# Fitting a nanobody to a charged patch on an OmpA-like domain

A protein surface rich in aspartate, glutamate and arginine poses a chemical problem: water already satisfies those groups, and a binder must compensate for the water it displaces. The site considered here, on an OmpA-like domain-containing protein from Myxococcota, mixes such charges with nonpolar side chains and exposed backbone. The binder is a nanobody (VHH). Every structure and every effect on binding described here comes from computation, not from an experiment.

Target sequence: MTARSLSLSLSLITALAAACGPSQEELDTANARIAELEGELDEARSENTDLNERLGEVEAQNGQLANRLRALGENVEQLEGERSNLAATLEERERALAELRERQRQAEERLQTFRNLMQRFQSMIDSGQLRVRIVRNRMVVELPEGVLFDSGRARIKDDGEATLSEVATVLAEVPDREFQIAGHTDNVPVGRRSRFDSNWELSAQRAVNVARFLVTQGMPANRISAAGYADTQPVASNDSDEGRAQNRRIEIVLVPSLDELPDLSSLTQDG

Starting nanobody: EVQLVESGGGLVQAGGSLRLSCVASGITLSDWGMAWYRQPPGNERDWVATINSYGTRYADSVKGRFTVSRDNAKNTLYLQMNSLEPEDTATYYCWDAAENIWGQGTLVTVSS

The two are predicted to dock like this:
Amino acid sequence: MTARSLSLSLSLITALAAACGPSQEELDTANARIAELEGELDEARSENTDLNERLGEVEAQNGQLANRLRALGENVEQLEGERSNLAATLEERERALAELRERQRQAEERLQTFRNLMQRFQSMIDSGQLRVRIVRNRMVVELPEGVLFDSGRARIKDDGEATLSEVATVLAEVPDREFQIAGHTDNVPVGRRSRFDSNWELSAQRAVNVARFLVTQGMPANRISAAGYADTQPVASNDSDEGRAQNRRIEIVLVPSLDELPDLSSLTQDG
Amino acid sequence: EVQLVESGGGLVQAGGSLRLSCVASGITLSDWGMAWYRQPPGNERDWVATINSYGTRYADSVKGRFTVSRDNAKNTLYLQMNSLEPEDTATYYCWDAAENIWGQGTLVTVSS
């Protein structure tokens, strides 16, 4: 209803404007151009809408891909770090295992040497003529003073020579070992009429006499040494007769070869 | 003044038992060890048994029949001899390894 009323009013105004304005032919040309431009505008708007939708879809896809790539990069970096740490841990554990295996092999070798010597000394151990012990990581064959010497004397008794001859037979067959003959006393000073100035001289001379005797019985002279310790290395209390008896002894110490020690070359430097 | 004194020997019939004692004076029994030896008539001294820091040891001829022990409070070494045989007839001596000292011996005679 209102649109028809508006059309009549527009027709009357148009009739008046035509009397004073452009021709009907000019109006028809202008209206055709407007219709053409409106069609072109609608097509451009439609294309713009389609492009905007595609742009929105591509932007959303790019956002999803960017998030996935970021998450993957973080996971790869974490896995590379974990792999690197695991490789370092494995190498460290392999080195530690190799070191432990070498220590175990050395321990087993020492134990086998000890067992072999214990078997070879069995009759003398059984009769009480000697003991075999481990002291400060060294195998020690121990003989009491009374078996080897008269009180305050360094001459080896006949019974002591028999015992030492048997000891020499066993020890001469031990390959690649060096032996220290160590003399020890209790804390009782040498007597006023002693041939020796102190327990130092007594213990040293006893060790020398035992070492020389063992050489005569077949031990290699270049693998034996002698030392006197006086009363400075007690194994028991000097306050009791029993303790002093334990301290009065000769020790035959199996000295470790350099081949049995860890490689210590890094501790020695040219001065 | 240092001495070892054996006792407990005597005459016993085969299959019998004796306990020998060895009392030490002037010394204390040590972990070096003490031993029993025996000397059969007309023969050398033979090792019988030892007690030391390794424990007890026996000659094969007495293993399972004899037992060595010590009582540190009494300063005394013992030899329990069971299932005695005529071959066990001997003078039995105790010996201290630390001082290399022998007792005087005690005679054991085992009759058949």

Numbering is sequential along each chain and follows no antibody scheme. All substitutions are in the nanobody. Each variant is made from and compared with the baseline, the best design so far.

## The binding loops and the target's strands and helices

What does Asn100Phe do in CDR3?

Result: The variant underperforms in silico. In the baseline, Asn100 lies against target Gly146 and Val147 and hydrogen-bonds to the Gly146 backbone. Phenylalanine's side chain cannot make that bond and may be too bulky here, though the variant has no reliable pose to confirm this.

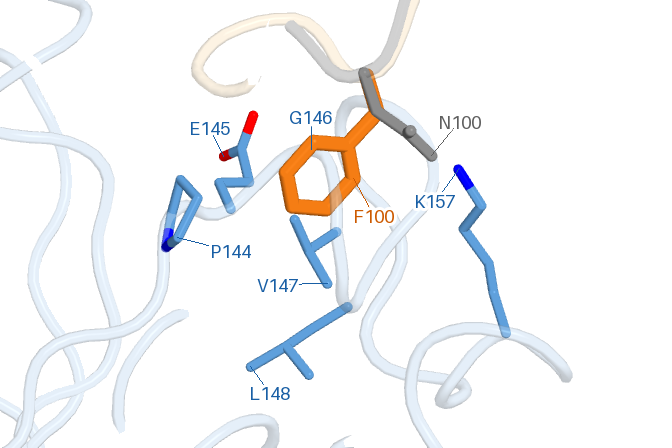
Asn100Phe overlaid on the baseline pose, with the old side chain gray, the new one orange and target residues, including Gly146 and Val147, blue. Here and below, any dashes link polar atoms that lie close in one sampled model; the text follows the consensus of the predictions, so the two can differ.

How does Gly26Tyr + Trp32Phe + Ala98Val, spanning CDR1 and CDR3, fare?

Result: By the model, it is less likely to bind. Baseline Trp32 nestles among target Arg131, Glu142, Leu143, Pro144, Gln246 and Arg249 and hydrogen-bonds to the Ala245 backbone. Nanobody Ala98 only grazes the target, and Gly26 makes no lasting contact. Losing the indole is a plausible cause, but the variant's placement is uncertain and the substitutions are not separated.

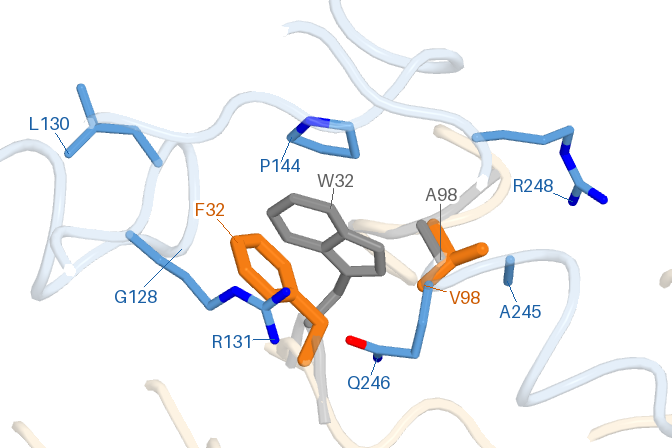
Trp32Phe + Ala98Val overlaid on the baseline pose, near target Arg131, Pro144 and Ala245.

What follows from Tyr54His in CDR2?

Result: This variant underperforms in silico. Tyr54 rests on target Ile125 and Arg131 and hydrogen-bonds to the Val132 backbone. The shorter histidine may give up those contacts with nothing to replace them, although no dependable structure emerges.

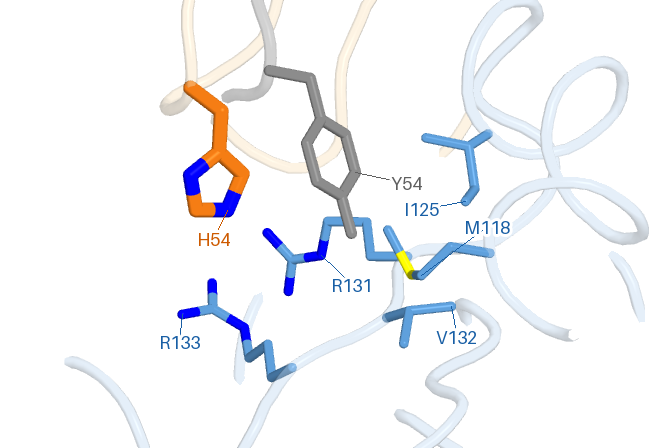
Tyr54His beside target Ile125, Arg131 and Val132.

Does Ser30Arg in CDR1 help or hurt?

Result: Binding is less likely, by the model. Ser30 only brushes target Glu242 and Gln246. Arginine could in principle pair with the glutamate, but the variant cannot be placed reliably, and the old contacts do not explain the loss.

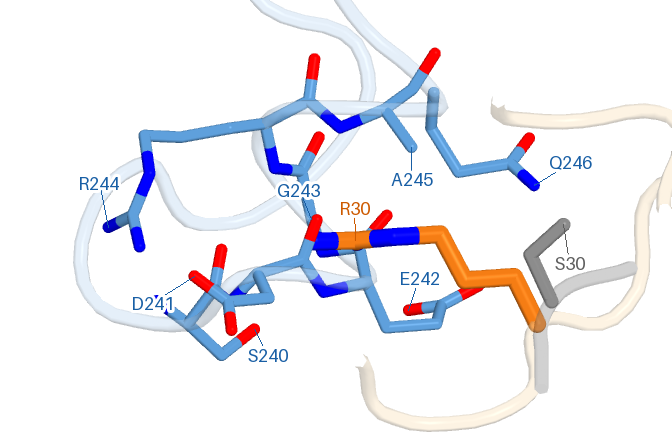
Ser30Arg overlaid on the baseline pose, near target Asp241, Glu242 and Gln246.

What happens when Trp32Tyr exchanges one aromatic residue for another in CDR1?

Result: The variant underperforms in silico, and the starting design remains the baseline. Its pose is unresolved. Tyrosine offers a ring and a hydrogen-bond donor, but probably cannot both cover the surface around target Pro144 and reach the Ala245 backbone as the indole does.

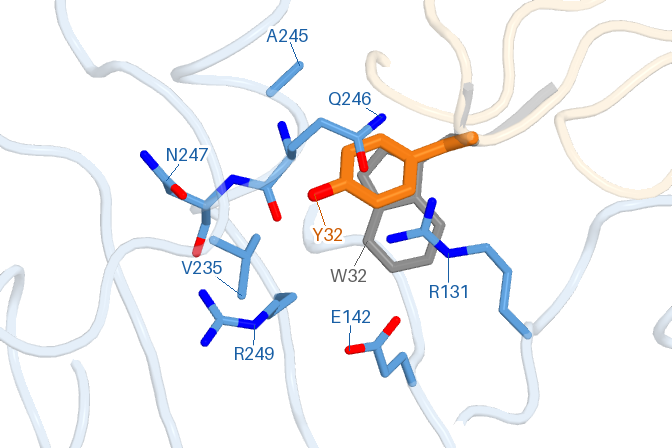
Trp32Tyr overlaid on the baseline pose, near target Arg131, Glu142, Ala245 and Arg249.

## Around target Arg248 and Arg131

How does Glu99Tyr in CDR3 compare?

Result: It outperforms the baseline in silico by a wide margin and is carried forward. The salt bridge from Glu99 to target Arg248, a loop residue, becomes a hydrogen bond from Tyr99. A neutral aromatic side chain may engage this arginine at a lower cost in shed water.

Other contacts shift too. Nanobody Asn100 gains a hydrogen bond to target Asp159, and nanobody Asp31 no longer sits close to the like-charged target Glu242. In CDR2, Thr50 loses its packing against target Asp126, and Asn52 its bond to the target Ile125 backbone.

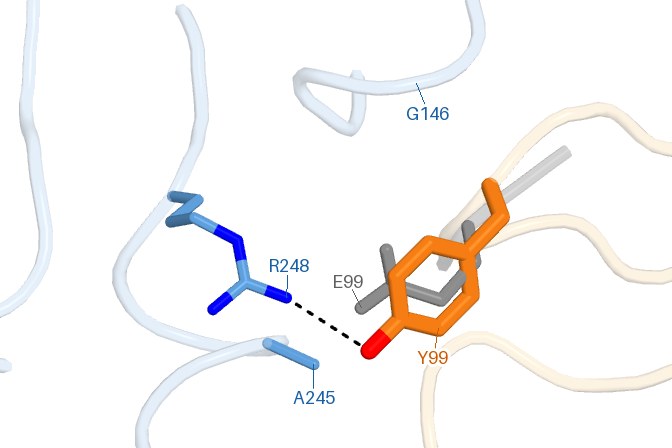
Glu99Tyr beside target Gly146, Ala245 and Arg248.

What is the effect of Tyr54Trp in CDR2?

Result: The variant is far less likely to bind, by the model. In this baseline, Tyr54 leans on target Arg131. Tryptophan yields no trustworthy pose, perhaps because its larger ring system does not fit beside that strand.

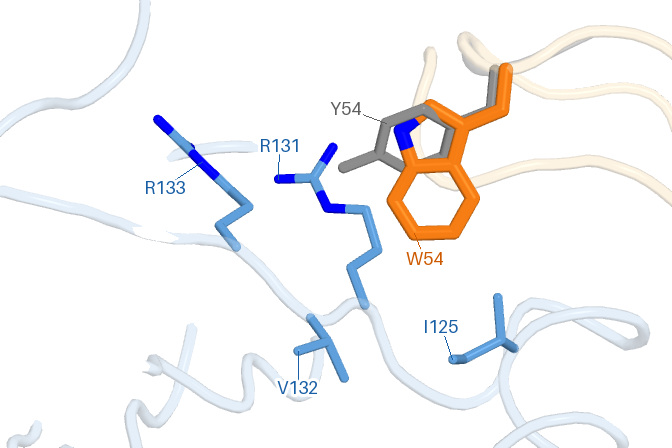
Tyr54Trp beside target Ile125, Arg131 and Arg133.

How does Tyr54Arg + Arg57Lys + Tyr99Glu, across CDR2 and CDR3, fare?

Result: It underperforms heavily in silico, with no settled pose. Arg54 could be repelled by target Arg131, lysine may not reproduce Arg57's packing and salt bridge with target Asp126, and Glu99 undoes the favorable change at target Arg248. Their shares of the loss are unknown.

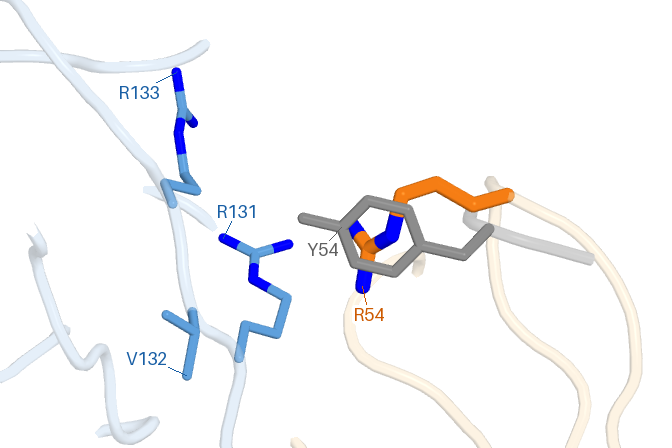
Tyr54Arg overlaid on the baseline pose, near target Arg131, Val132 and Arg133.

What comes of removing a CDR1 charge with Asp31Asn?

Result: By the model, binding becomes less likely. Asp31 lightly touches target Arg131 and Gln246, and Asn31 does the same while also grazing Glu242. Nanobody Thr50 and Asn52 even recover their lost contacts, so the contacts do not account for this outcome.

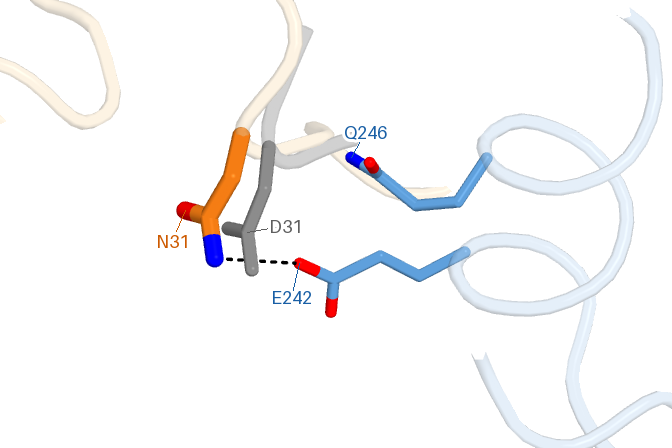
Asp31Asn beside target Glu242 and Gln246.

What does Trp32Arg do in CDR1?

Result: The variant underperforms by a large margin in silico and has no credible pose. Trp32 packs against target Arg131 and Arg249 as well as Glu142. An arginine would probably meet repulsion there while giving up the broad aromatic surface.

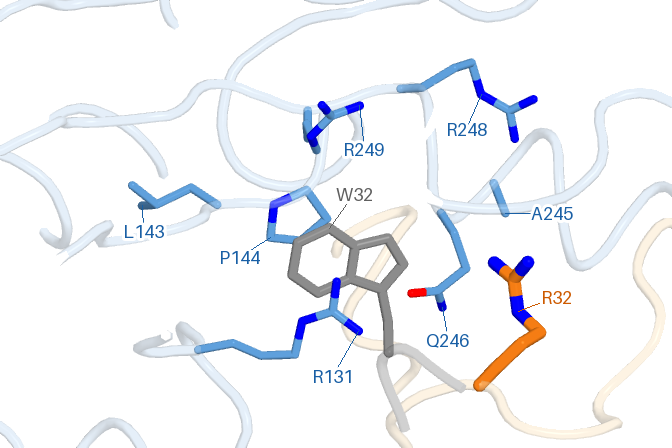
Trp32Arg overlaid on the baseline pose, near target Arg131, Pro144 and Arg249.

How does Tyr99Thr in CDR3 compare?

Result: It is much less likely to bind, by the model. Tyr99 hydrogen-bonds to target Arg248. Threonine also carries a hydroxyl but presumably lacks the reach and the ring surface, although its position cannot be established.

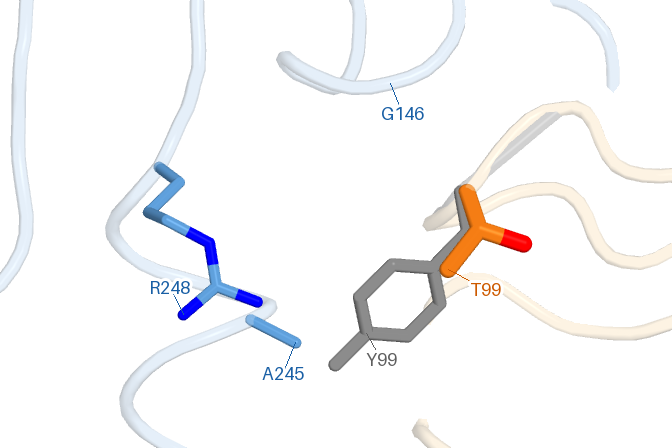
Tyr99Thr overlaid on the baseline pose, near target Gly146, Ala245 and Arg248.

What happens with Trp32Phe on its own?

Result: In silico, it greatly underperforms the baseline, and no firm pose is found. Phenylalanine cannot donate Trp32's hydrogen bond to the target Ala245 backbone and offers less surface to the neighboring strand residues. Aromatic character alone appears insufficient at this CDR1 position.

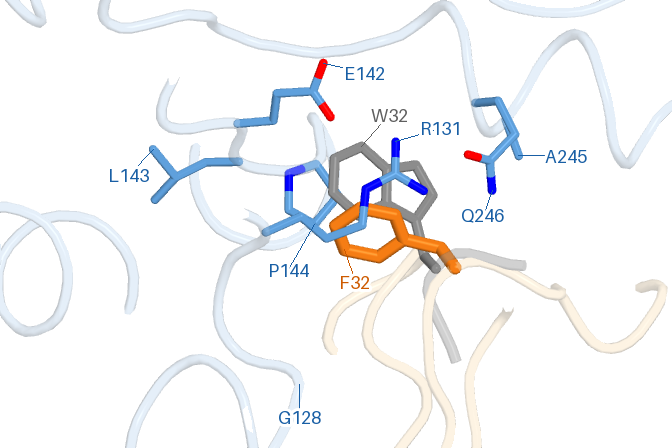
Trp32Phe overlaid on the baseline pose, near target Glu142, Leu143, Pro144 and Ala245.

## Beside target Val147 and the Arg131 strand

What is the effect of Asn100Gly in CDR3?

Result: The variant is more likely to bind, by the model, and becomes the baseline. Asn100's packing on target Gly146 and Val147 and its hydrogen bond to Asp159 give way to faint contact with Gly146, Val147 and Lys157. Meanwhile, nanobody Trp95 gains packing against target Val147. Removing the side chain may let those nonpolar surfaces meet, which would also fit the result for phenylalanine at position 100.

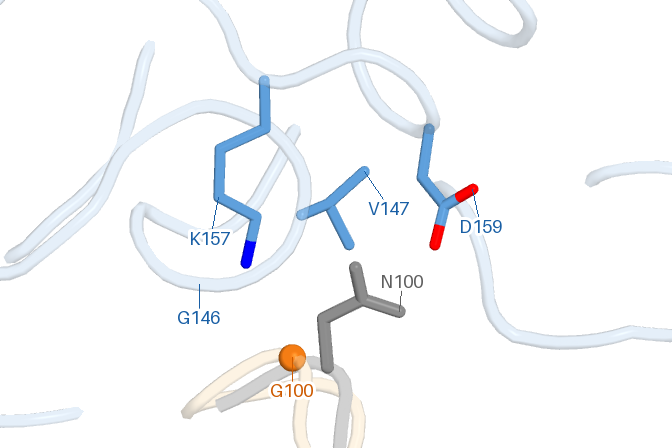
Asn100Gly beside target Gly146, Val147, Lys157 and Asp159.

How does Met34Gln + Ser53Asp + Tyr54Ser, in CDR1 and CDR2, fare?

Result: It outperforms the baseline in silico, and all three substitutions are kept. Where Ser53 only skims target Arg131, Asp53 forms a salt bridge. Ser54 makes no persistent contact, giving up the packing on target Ile125 and Arg131 and the Val132 backbone bond that Tyr54 makes in the preceding baseline. Neither residue at position 34 engages the target steadily.

In CDR1, Asp31 gains packing and a backbone hydrogen bond with target Glu242, and Trp32 adds packing on target Ala245. The salt bridge may compensate for the lost tyrosine, but no substitution can be credited alone.

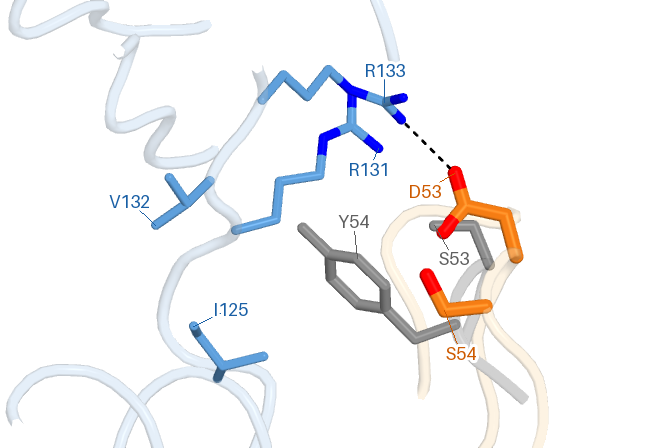
Ser53Asp + Tyr54Ser beside target Ile125, Arg131 and Val132.

## Along target Gly146 and the Glu242 helix

What follows from Trp95Arg + Tyr99His + Gly100Val, all in CDR3?

Result: Binding is far less likely, by the model, and the pose is undetermined. Baseline Trp95 lies against target Gly128, Gln129 and Val147, Tyr99 bonds to target Arg248, and Gly100 just touches the surface. Lost aromatic packing, a shorter reach at 99 and renewed bulk at 100 could each contribute.

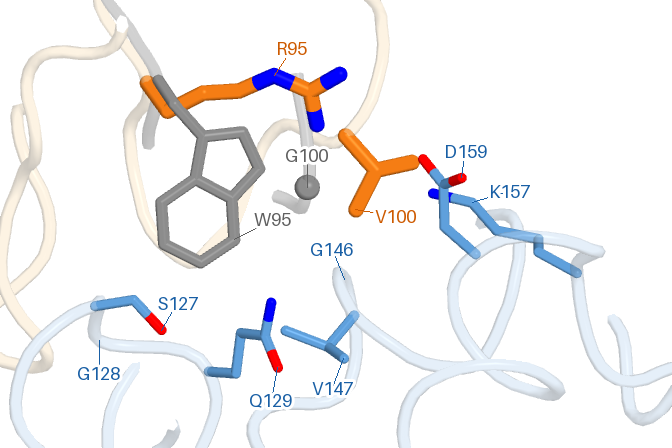
Trp95Arg + Gly100Val overlaid on the baseline pose, near target Gly128, Gln129 and Val147.

What does Trp32Asn + Arg57Lys + Ala98Val do, with one substitution in each CDR?

Result: It underperforms sharply in silico and cannot be positioned with confidence. Asparagine probably forfeits much of Trp32's packing, lysine alters the partner of target Asp126, and valine may disturb the backbone-to-backbone hydrogen bond that Ala98 now makes with target Gly146. The earlier single substitutions make position 32 a suspect without clearing the others.

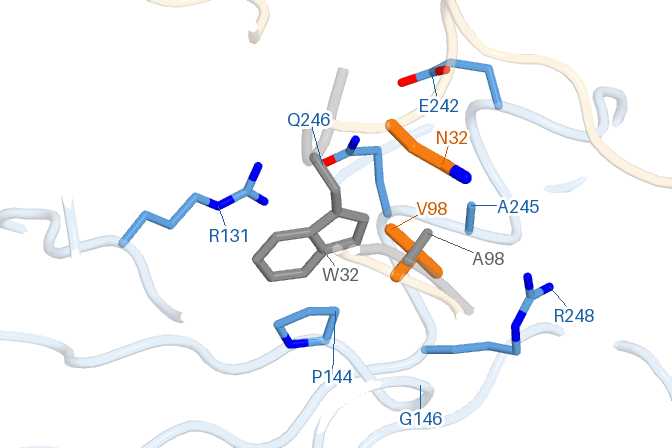
Trp32Asn + Ala98Val overlaid on the baseline pose, near target Pro144, Gly146 and Ala245.

How does Thr28Asn + Asp31Trp + Ala98Arg, in CDR1 and CDR3, compare?

Result: By the model, the variant is much less likely to bind, so the baseline stands. Thr28 hydrogen-bonds to target Asp241, Asp31 lies against target Glu242 despite their like charges, and Ala98 bonds to the target Gly146 backbone. The large new side chains may crowd these close approaches, but with no reliable pose the cause stays open.

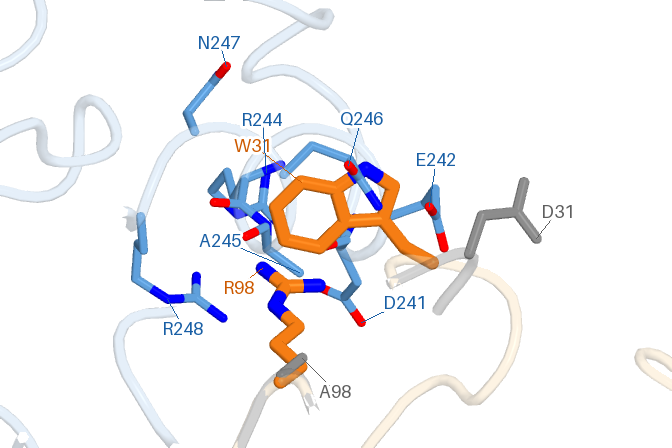
Asp31Trp + Ala98Arg overlaid on the baseline pose, near target Asp241, Glu242 and Arg248.

## The interface as a whole

The best design carries Met34Gln + Ser53Asp + Tyr54Ser + Glu99Tyr + Asn100Gly. It far outperforms the starting nanobody in silico, and its interface is predicted with confidence.

Final nanobody: EVQLVESGGGLVQAGGSLRLSCVASGITLSDWGQAWYRQPPGNERDWVATINDSGTRYADSVKGRFTVSRDNAKNTLYLQMNSLEPEDTATYYCWDAAYGIWGQGTLVTVSS

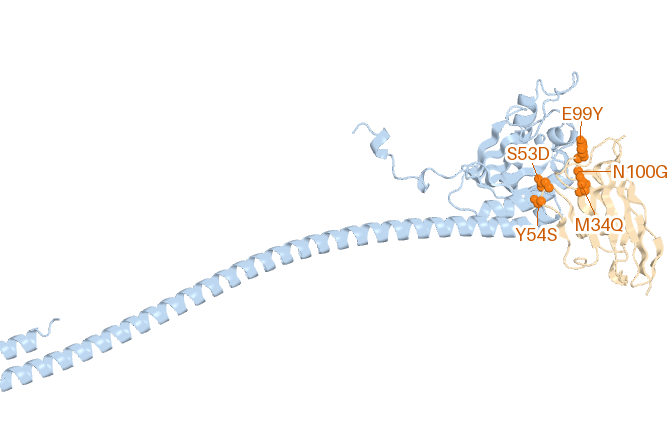
The whole complex, with the target pale blue, the nanobody pale orange and side chains that differ from the start as orange spheres.

The predictions favor tryptophan at nanobody position 32, where it packs against the target's strands and helix and bonds to the Ala245 backbone. In CDR3 they favor tyrosine at 99, facing target Arg248, and glycine at 100, which seems to let Trp95 reach target Val147. In CDR2 the favored design pairs opposite charges: Asp53 with target Arg131, and Arg57 with target Asp126. Nanobody Thr28, Thr50 and Ala98 add hydrogen bonds, and framework Trp47 rests on target Asp126 and Ser127, though none of these is tested alone.

The predictions argue against replacing Trp32, even with another aromatic residue, and against threonine or glutamate at 99, bulk at 100, arginine at 30 and asparagine at 31. At 54 they disfavor histidine and tryptophan, while serine is supported only together with Asp53 and Gln34. Overall, they favor well-fitted aromatic side chains, room for CDR3 to approach the surface, and charges chosen position by position.